Designing a nanobody against a DUF1828 domain-containing protein

The target, a DUF1828 domain-containing protein: MIYEREGDEIITGASDVLWDNITFVVIDDKMLSDDGYTYVNAGLNGVEERWNEETISEIVLKYGCKLHDRKIAHKIFGDNIEGATMAMIQAVTAVETYLYFMNATEGDK

The starting nanobody: QLQLVESGGGLVQAGGSMRLSCAASRNIIDFGMGWHRQAPGKQRELVAKIYKSRTFYADSVKGRFTISRDNTKNTVYLQMNSLKVEDTAVYYCAAFDLEGSAGYWGQGTQVTVSS

Predicted starting complex, target first:
């Protein structure tokens, strides 16, 4: 089991860049969202200037997720919360890799 | 424009407790709020943060420090228990909102833990 559900929260076993459990909110039993946590966390950690809306949107789309108003979201198909959760973990992890681990090779562009 | 003013710092003996406050100049309900600290000669580090119902603590303070907020008073708190000499630092309040592009920082409050 890759997650626990407590009310409208999905608590995953995956860790973000701060070693905190990645958590999502369930919206209307139809969507999972990070509720803006990825962006706000980036701001509190001083990497918000790397947040490029077009780039972040392209990253999350690779995993079937969408970016709206700095929130990352994925549809829940039927009762497949596990599938949506896996997609969201992958998207959040990819976004954090981009934000925190970009290095000198990106400066060549 | 958000202004943050920290208070509550000072001198405390090891093993003691202290509560820091961060007064905001306006509503902070949609902000992620954090406490950072910087000891002499060291880099500033995130100590605790709160966003909506989620809190985070650095391993060095987990179990000893508690972040909380009172949105009706536009204030964030850091309760520090079981203080150690290595907790000596300037503590800064920080805020970042989902709608904005910039972070806000207070001027800091000194916490000195003596043996």
């Amino acid at each position: 089991m890759i997650y626990e559900r407590e009310g409208d929260e999905i608590i995953t076993g995956a860790s973000d860049v701060l070693w905190d459990n990645i958590t999502f909110v369930v919206i209307d039993d139809k969507m999972l969202s990070d509720d803006g946590y990825t962006y706000v966390n980036a701001g509190l950690n001083g990497v918000e200037e790397r947040w490029n809306e077009e780039t972040i949107s392209e990253i999350v789309l690779k995993y079937g997720c969408k970016l709206h108003d700095r929130k990352i979201a994925h549809k829940i198909f039927g009762d497949n919360i596990e599938g949506a959760t896996m997609a969201m973990i992958q998207a959040v992890t990819a976004v954090e890799t981009y934000l925190y681990f970009m290095n000198a090779t990106e400066g060549d562009k | 424009q958000l202004q943050l003013v920290e208070s509550g710092g000072g001198l405390v003996q090891a093993g003691g407790s202290m509560r820091l406050s961060c007064a905001a100049s306006r509503n902070i309900i949609d902000f992620g709020m954090g406490w950072h600290r910087q000891a002499p000669g060291k880099q500033r580090e995130l100590v605790a943060k709160i966003y909506k119902s989620r809190t985070f603590y650095a391993d060095s303070v987990k179990g000893r420090f508690t972040i909380s907020r009172d949105n009706t008073k536009n204030t964030v708190y850091l309760q520090m228990n079981s203080l150690k000499v290595e907790d000596t630092a300037v503590y800064y309040c920080a805020a970042f909102d989902l709608e904005g592009s910039a972070g806000y920082w207070g001027q800091g409050t000194q916490v000195t833990v003596s043996s």

The site centers on a helical stretch of the target, where Tyr37, Tyr39, Val40, Gly43 and Leu44 offer a largely nonpolar surface. Around it lie the target's charged Glu9, Asp20, Asp35, Asp69 and Arg70. The binder meets this surface mainly through its CDR2 and CDR3 loops.

Numbering runs sequentially along each chain, without an antibody scheme, and every mutation is in the binder. Nothing here is measured in a laboratory: structures and outcomes alike are computed.

Q: In the model, do Tyr51→Trp and Leu98→Asn tighten or loosen the complex?

A: They loosen the modelled complex greatly. At the start, Tyr51 in CDR2 rests on target Tyr37 and Val40, while Leu98 in CDR3 covers target Gly36, Tyr39 and Val40. The variant cannot be placed reliably. Polar asparagine may suit that patch poorly, though the two mutations are not separated.

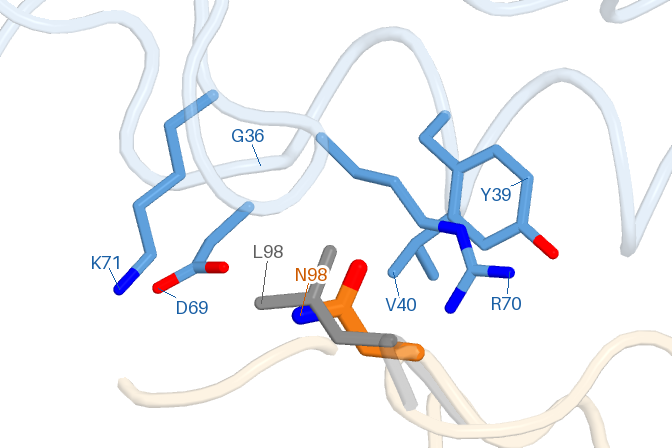
Leu98→Asn, with the old side chain gray, the new one orange, and target residues including Tyr39 and Val40 blue. Only one of the repeated predictions is pictured each time, with dashes for its possible hydrogen bonds; the discussion ignores those that don't recur across predictions.

Q: What do Gly32→Ser, Tyr51→Leu and Ala95→Phe do to the strength of the complex?

A: They sharply weaken it in the prediction, leaving no trustworthy pose. Gly32 and Ala95 originally just graze target Leu44. Losing the ring at 51 or crowding position 95 could be responsible.

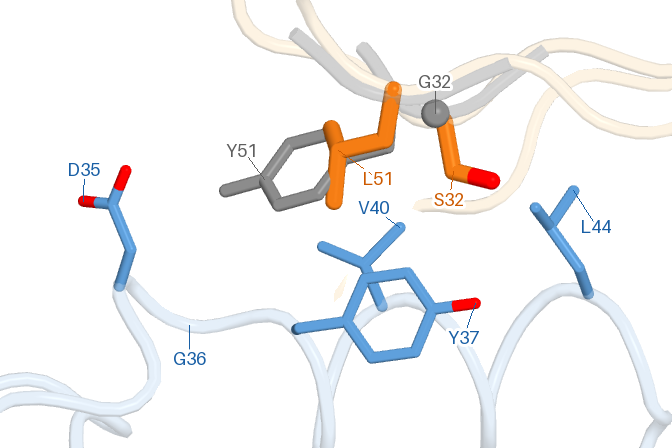
Tyr51→Leu and Gly32→Ser laid onto the earlier pose, by target Tyr37, Val40 and Leu44.

Q: Where does the variant with Gly32→Ala, Phe56→Tyr and Gly100→Asp land relative to the starting design?

A: On par in the model, so it is not kept. Ala32 gains packing against target Val40 and Leu44, while Tyr56 loses phenylalanine's contact with target Asp20. Position 100 bonds to target Tyr39 and Arg70 through its backbone, which aspartate still supplies.

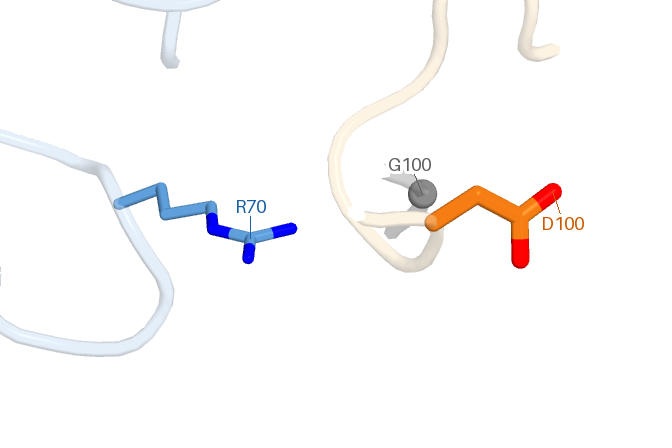
Gly100→Asp beside target Arg70.

Q: Are Leu98→Tyr and Ser101→Gly expected to increase affinity?

A: Yes, an increase is expected, and this becomes the best design so far. Tyr98 keeps leucine's contacts, adds packing against target Arg70 and hydrogen-bonds to the backbone of target Asp69. A ring with a polar tip plausibly suits this border between nonpolar and polar surface. Position 101 stays marginal, and some hydrogen bonds elsewhere are lost.

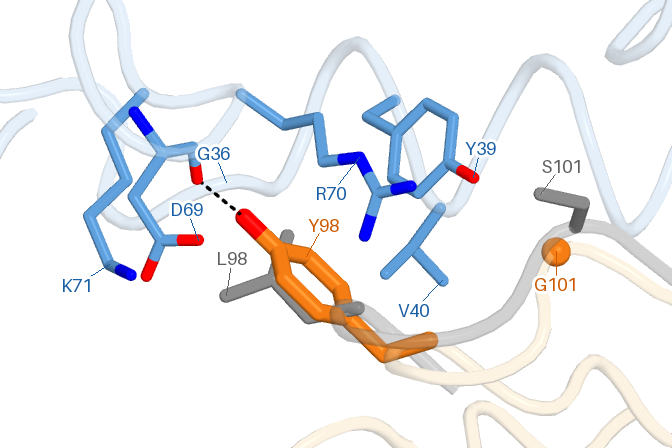
Leu98→Tyr and Ser101→Gly with target Tyr39, Asp69 and Arg70.

Q: True or false: Lys52→His with Phe96→His strengthens binding.

A: False; predicted binding gets much weaker, with no dependable pose. Lys52 forms a salt bridge with target Asp35, and Phe96 lies across the target helix from Tyr39 to Glu48. Histidine, polar and mostly uncharged, probably replaces neither well.

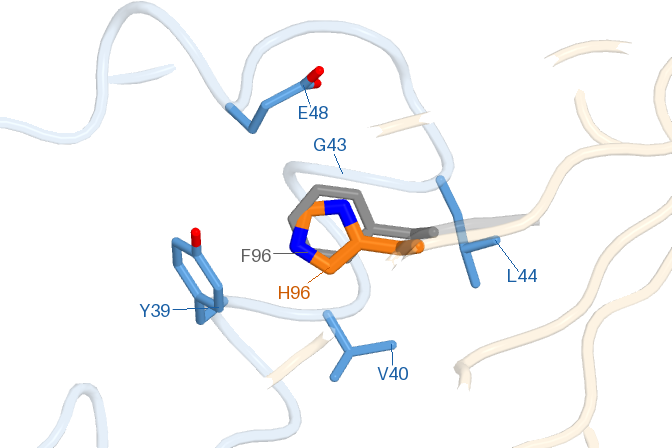
Phe96→His with target Tyr39, Gly43 and Leu44.

Q: Verdict on Met33→Ile with Phe96→Arg?

A: Highly detrimental in the model, which cannot settle on a placement. Met33 only brushes target Leu44, so the likelier cause is putting a charge where Phe96 covers mostly nonpolar surface.

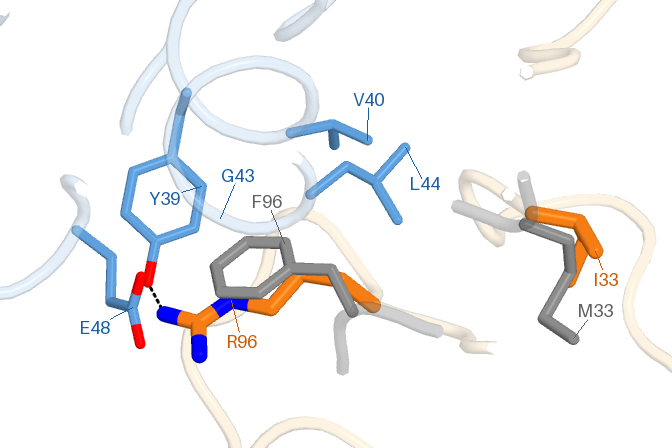
Phe96→Arg and Met33→Ile with target Val40, Leu44 and Glu48.

Q: Do Lys52→Ser and Arg54→Val tighten or loosen the modelled complex?

A: They are predicted to loosen it considerably. Ser52 offers target Asp35 a hydrogen bond in place of a salt bridge. Val54 still touches target Thr23 and Tyr37, but lacks arginine's salt bridge to target Asp20 and hydrogen bond to Thr23. This acidic edge appears to favor positive partners.

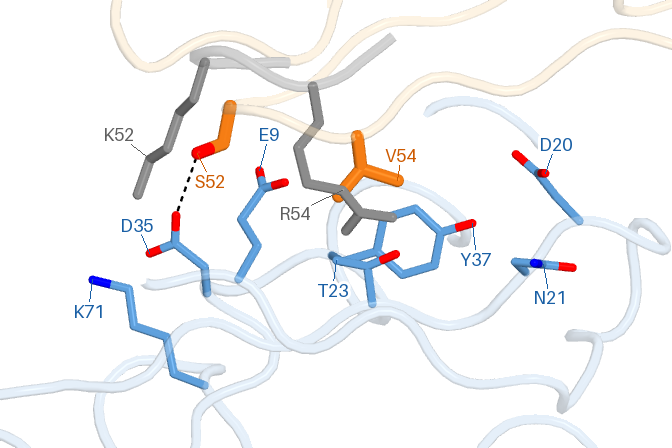
Arg54→Val and Lys52→Ser with target Asp20, Thr23, Asp35 and Tyr37.

Q: What do Tyr51→Trp and Ser53→Thr do to the strength of the complex?

A: They strengthen the predicted complex, and both are carried forward. Trp51 keeps the packing against target Tyr37 and Val40 and restores a hydrogen bond to the backbone of target Asp35, present in the starting design. Thr53 makes no stable contact, where serine grazed target Glu9. Tryptophan evidently can fit, which turns suspicion in the first variant toward Asn98.

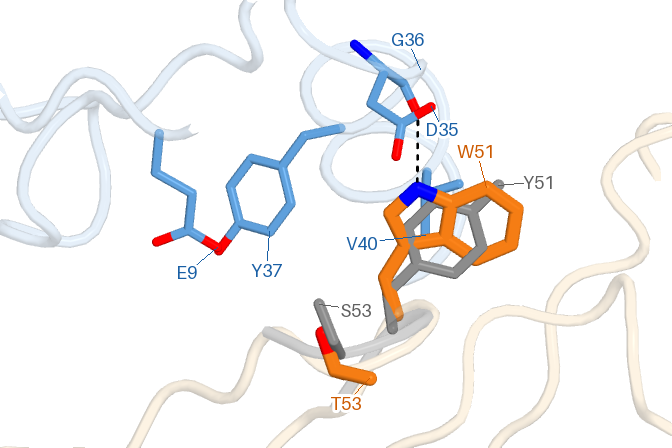
Tyr51→Trp and Ser53→Thr with target Glu9, Asp35, Tyr37 and Val40.

Q: Where does the variant with Gly32→Asp, Lys52→Val and Phe56→Ile land relative to the best design so far?

A: Far below it, with no credible modelled pose. Valine cannot form the salt bridge to target Asp35, and Asp32 would bring charge beside target Val40 and Leu44. Either may hurt, as may removing the ring that meets target Leu18 and Asp20.

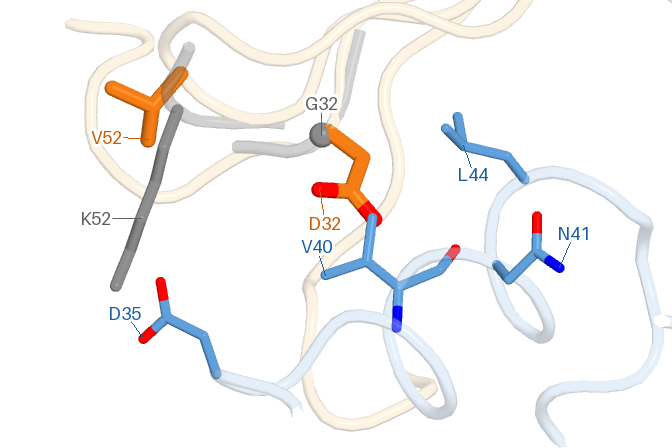
Lys52→Val and Gly32→Asp laid onto the earlier pose, by target Asp35, Val40 and Leu44.

Q: Are Ile29→Asp, Phe31→Val and Gly32→Leu, all in CDR1, expected to increase affinity?

A: Yes, an increase is expected, and all three are kept. Leu32 settles against target Val40 and Leu44, which glycine hardly reached. Positions 29 and 31 have no lasting contact before or after, so filling that nonpolar gap is the simplest explanation, though unproven. Meanwhile binder Lys49 takes over the salt bridge to target Asp20 from binder Arg54, and Thr53 gains a hydrogen bond to target Glu9.

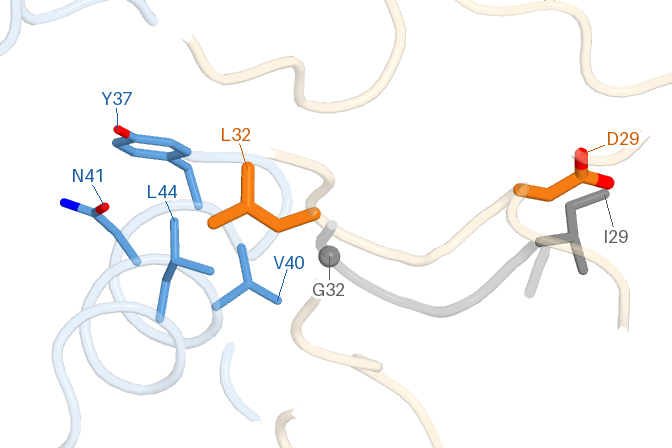
Gly32→Leu and Ile29→Asp with target Val40 and Leu44.

Q: True or false: Leu32→Ile, Phe56→Tyr and Ala94→Val together strengthen binding.

A: False; computed binding is much weaker. Ile32 retains leucine's partners, Val94 still only skims target Leu44, and Tyr56 adds a hydrogen bond to the backbone of target Leu18. These local contacts do not explain the drop, although the Lys49 salt bridge and Trp51 hydrogen bond disappear elsewhere in the binder.

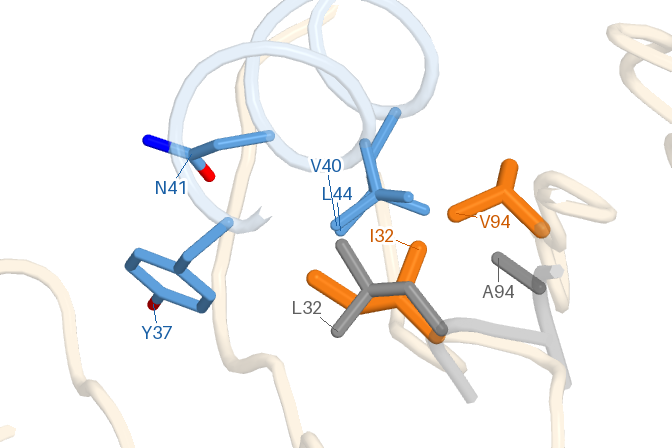
Leu32→Ile and Ala94→Val with target Val40 and Leu44.

Q: Verdict on Leu32→Ala, Trp51→Tyr and Thr53→Ser?

A: Detrimental, the model predicts. Ala32 and Tyr51 reach the same nonpolar target residues, presumably covering less of them. Tyr51 exchanges the hydrogen bond to target Asp35 for one from its own backbone to target Tyr37, and Ser53 loses the bond to target Glu9.

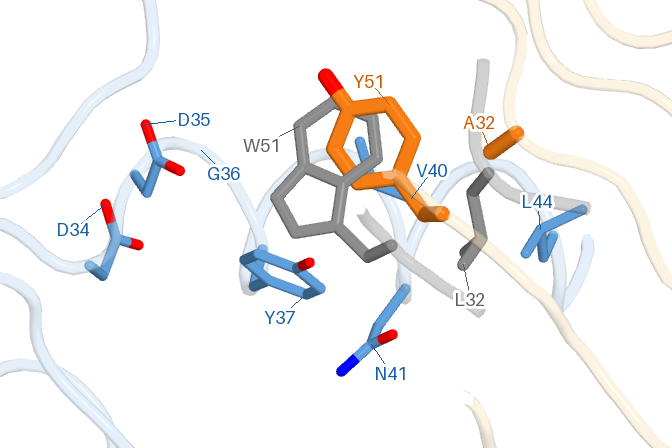
Trp51→Tyr and Leu32→Ala with target Asp35, Tyr37, Val40 and Leu44.

Q: In the model, do Lys52→Glu and Glu99→Trp tighten or loosen the complex?

A: The modelled complex is far looser. Glu52 puts a negative charge near target Asp35, probably turning attraction into repulsion. Trp99 gains packing against target Asp69, where glutamate only brushed target Arg70, but this does not rescue the variant.

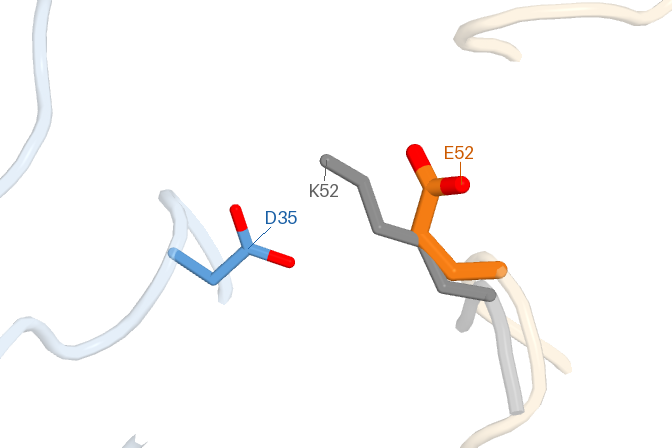
Lys52→Glu beside target Asp35.

Q: What do Trp51→Asn and Ala95→Ile do to the strength of the complex?

A: They weaken it severely in the prediction, and the pose becomes uncertain. Asparagine lacks the broad ring that covers target Tyr37 and Val40. As in the second variant, ring loss at 51 comes with added bulk at 95, so either could be the cause.

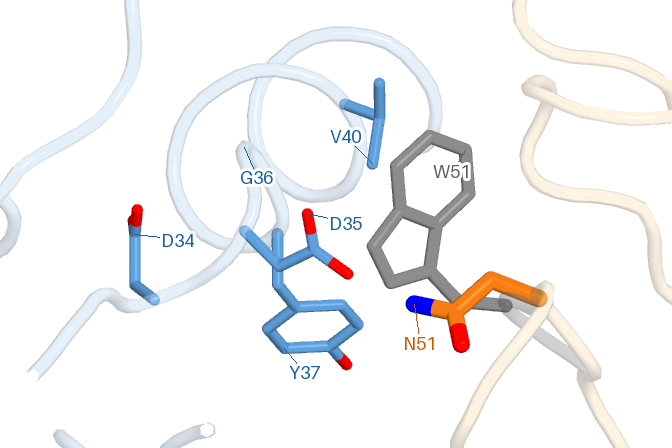
Trp51→Asn laid onto the earlier pose, by target Asp35, Tyr37 and Val40.

Q: Where does the variant with Leu32→Met, Phe96→His and Tyr98→Met land relative to the best design so far?

A: Far below it in the model, even though Met32 reaches more of the target helix. His96 bonds to the backbone of target Gly43 but leaves target Tyr39 and Val40. Met98 also leaves Tyr39 and loses the bond to target Asp69. Poorer coverage of Tyr39 may be the main cost.

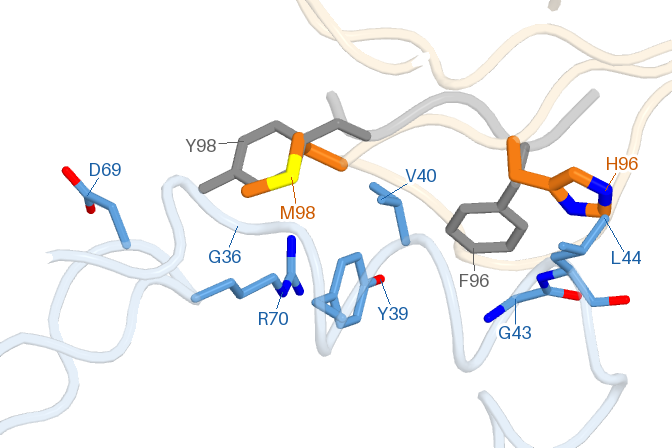
Tyr98→Met and Phe96→His with target Tyr39, Val40, Gly43 and Asp69.

Q: Are Lys52→Tyr and Tyr98→Trp expected to increase affinity?

A: No; a large decrease is expected. Tyr52 gives up the salt bridge to target Asp35 and finds no steady partner. Trp98 spreads as far as target Lys71 but loses the hydrogen bond to target Asp69. Wider packing apparently cannot repay the lost polar interactions.

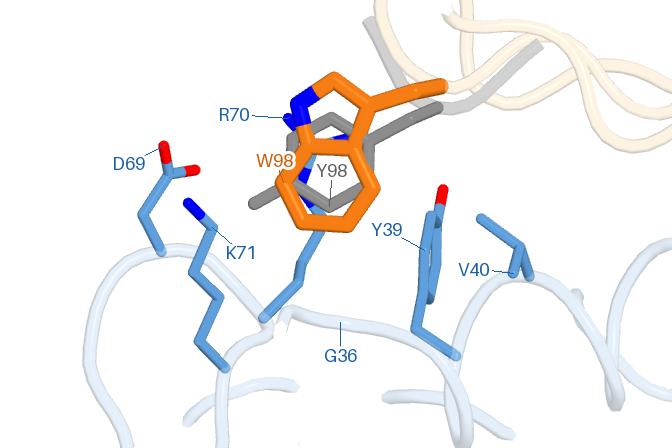
Tyr98→Trp with target Tyr39, Asp69, Arg70 and Lys71.

Q: True or false: Lys52→Asn with Ala94→Arg strengthens binding.

A: False; predicted binding gets weaker. Asn52 trades the salt bridge to target Asp35 for a hydrogen bond. Arg94 reaches farther than alanine and bonds to the backbone of target Gly43 and Leu44, which may be why the decline is milder than in other variants lacking Lys52.

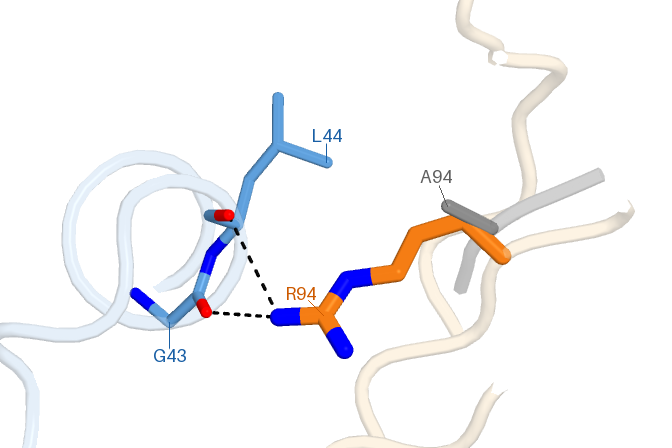
Ala94→Arg with target Gly43 and Leu44.

Q: Verdict on Lys49→Leu, Phe56→Asn and Phe96→Ile?

A: Strongly detrimental in the prediction, with no reliable placement. Leucine cannot reproduce the salt bridge from Lys49 to target Asp20, or its hydrogen bonds to target Tyr37 and Asn41. The packing rings at 56 and 96 go too, so the blame cannot be divided.

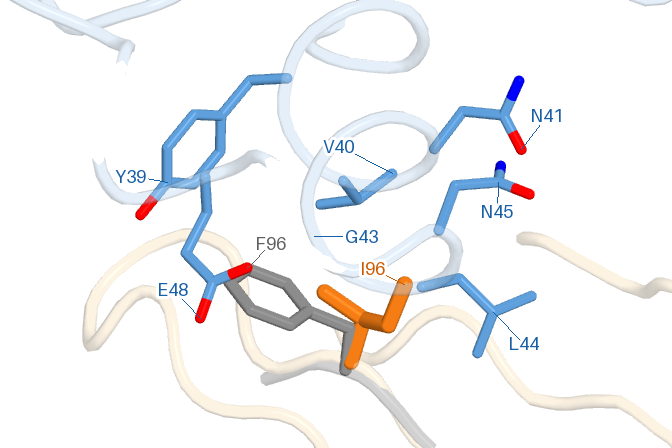
Phe96→Ile laid onto the earlier pose, by target Tyr39, Val40 and Gly43.

Q: Do Leu32→Ala, Trp51→Tyr and Tyr98→Leu tighten or loosen the modelled complex?

A: They are predicted to loosen it greatly. All three smaller residues still touch target Val40, but the hydrogen bonds to target Asp35, Asp69 and Arg70 vanish. The earlier variant with Ala32 and Tyr51 keeps Tyr98 and suffers less, suggesting that this tyrosine matters, though position 53 also differs.

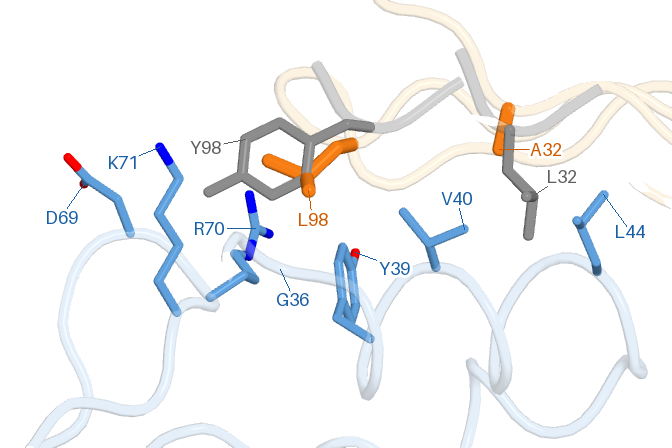
Tyr98→Leu and Leu32→Ala with target Tyr39, Val40, Leu44 and Arg70.

The best design overall is the tenth variant, which carries Ile29→Asp, Phe31→Val, Gly32→Leu, Tyr51→Trp, Ser53→Thr, Leu98→Tyr and Ser101→Gly. It is predicted to bind far better than the starting nanobody, with a confidently modelled interface.

Its sequence: QLQLVESGGGLVQAGGSMRLSCAASRNIDDVLMGWHRQAPGKQRELVAKIWKTRTFYADSVKGRFTISRDNTKNTVYLQMNSLKVEDTAVYYCAAFDYEGGAGYWGQGTQVTVSS

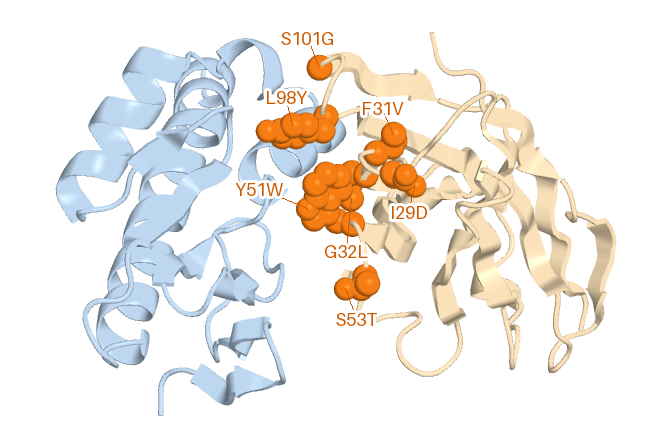
The whole final complex, with the target pale blue, the binder pale orange and side chains that differ from the start as orange spheres.

The predictions favor a binder that covers the target helix with substantial nonpolar side chains: leucine at 32 against target Val40 and Leu44, and phenylalanine at 96 over target Tyr39, Val40 and Gly43. At the borders they favor rings that also hydrogen-bond to the target backbone, with Trp51 reaching target Asp35 and Tyr98 reaching target Asp69.

Along the acidic edge they favor positive charge, with Lys52 facing target Asp35 and Lys49 facing target Asp20. Binder Thr53 and Arg54 add hydrogen bonds, while His36 and Phe56 of the binder add packing.

They disfavor replacing Lys52 or Phe96, since every such variant falls behind, and placing small or nonaromatic residues at 51 or 98. Because the mutations come in groups, these preferences are inferences. The recurring lesson is to avoid gaining extra contact at the price of the salt bridges and backbone hydrogen bonds around the nonpolar center.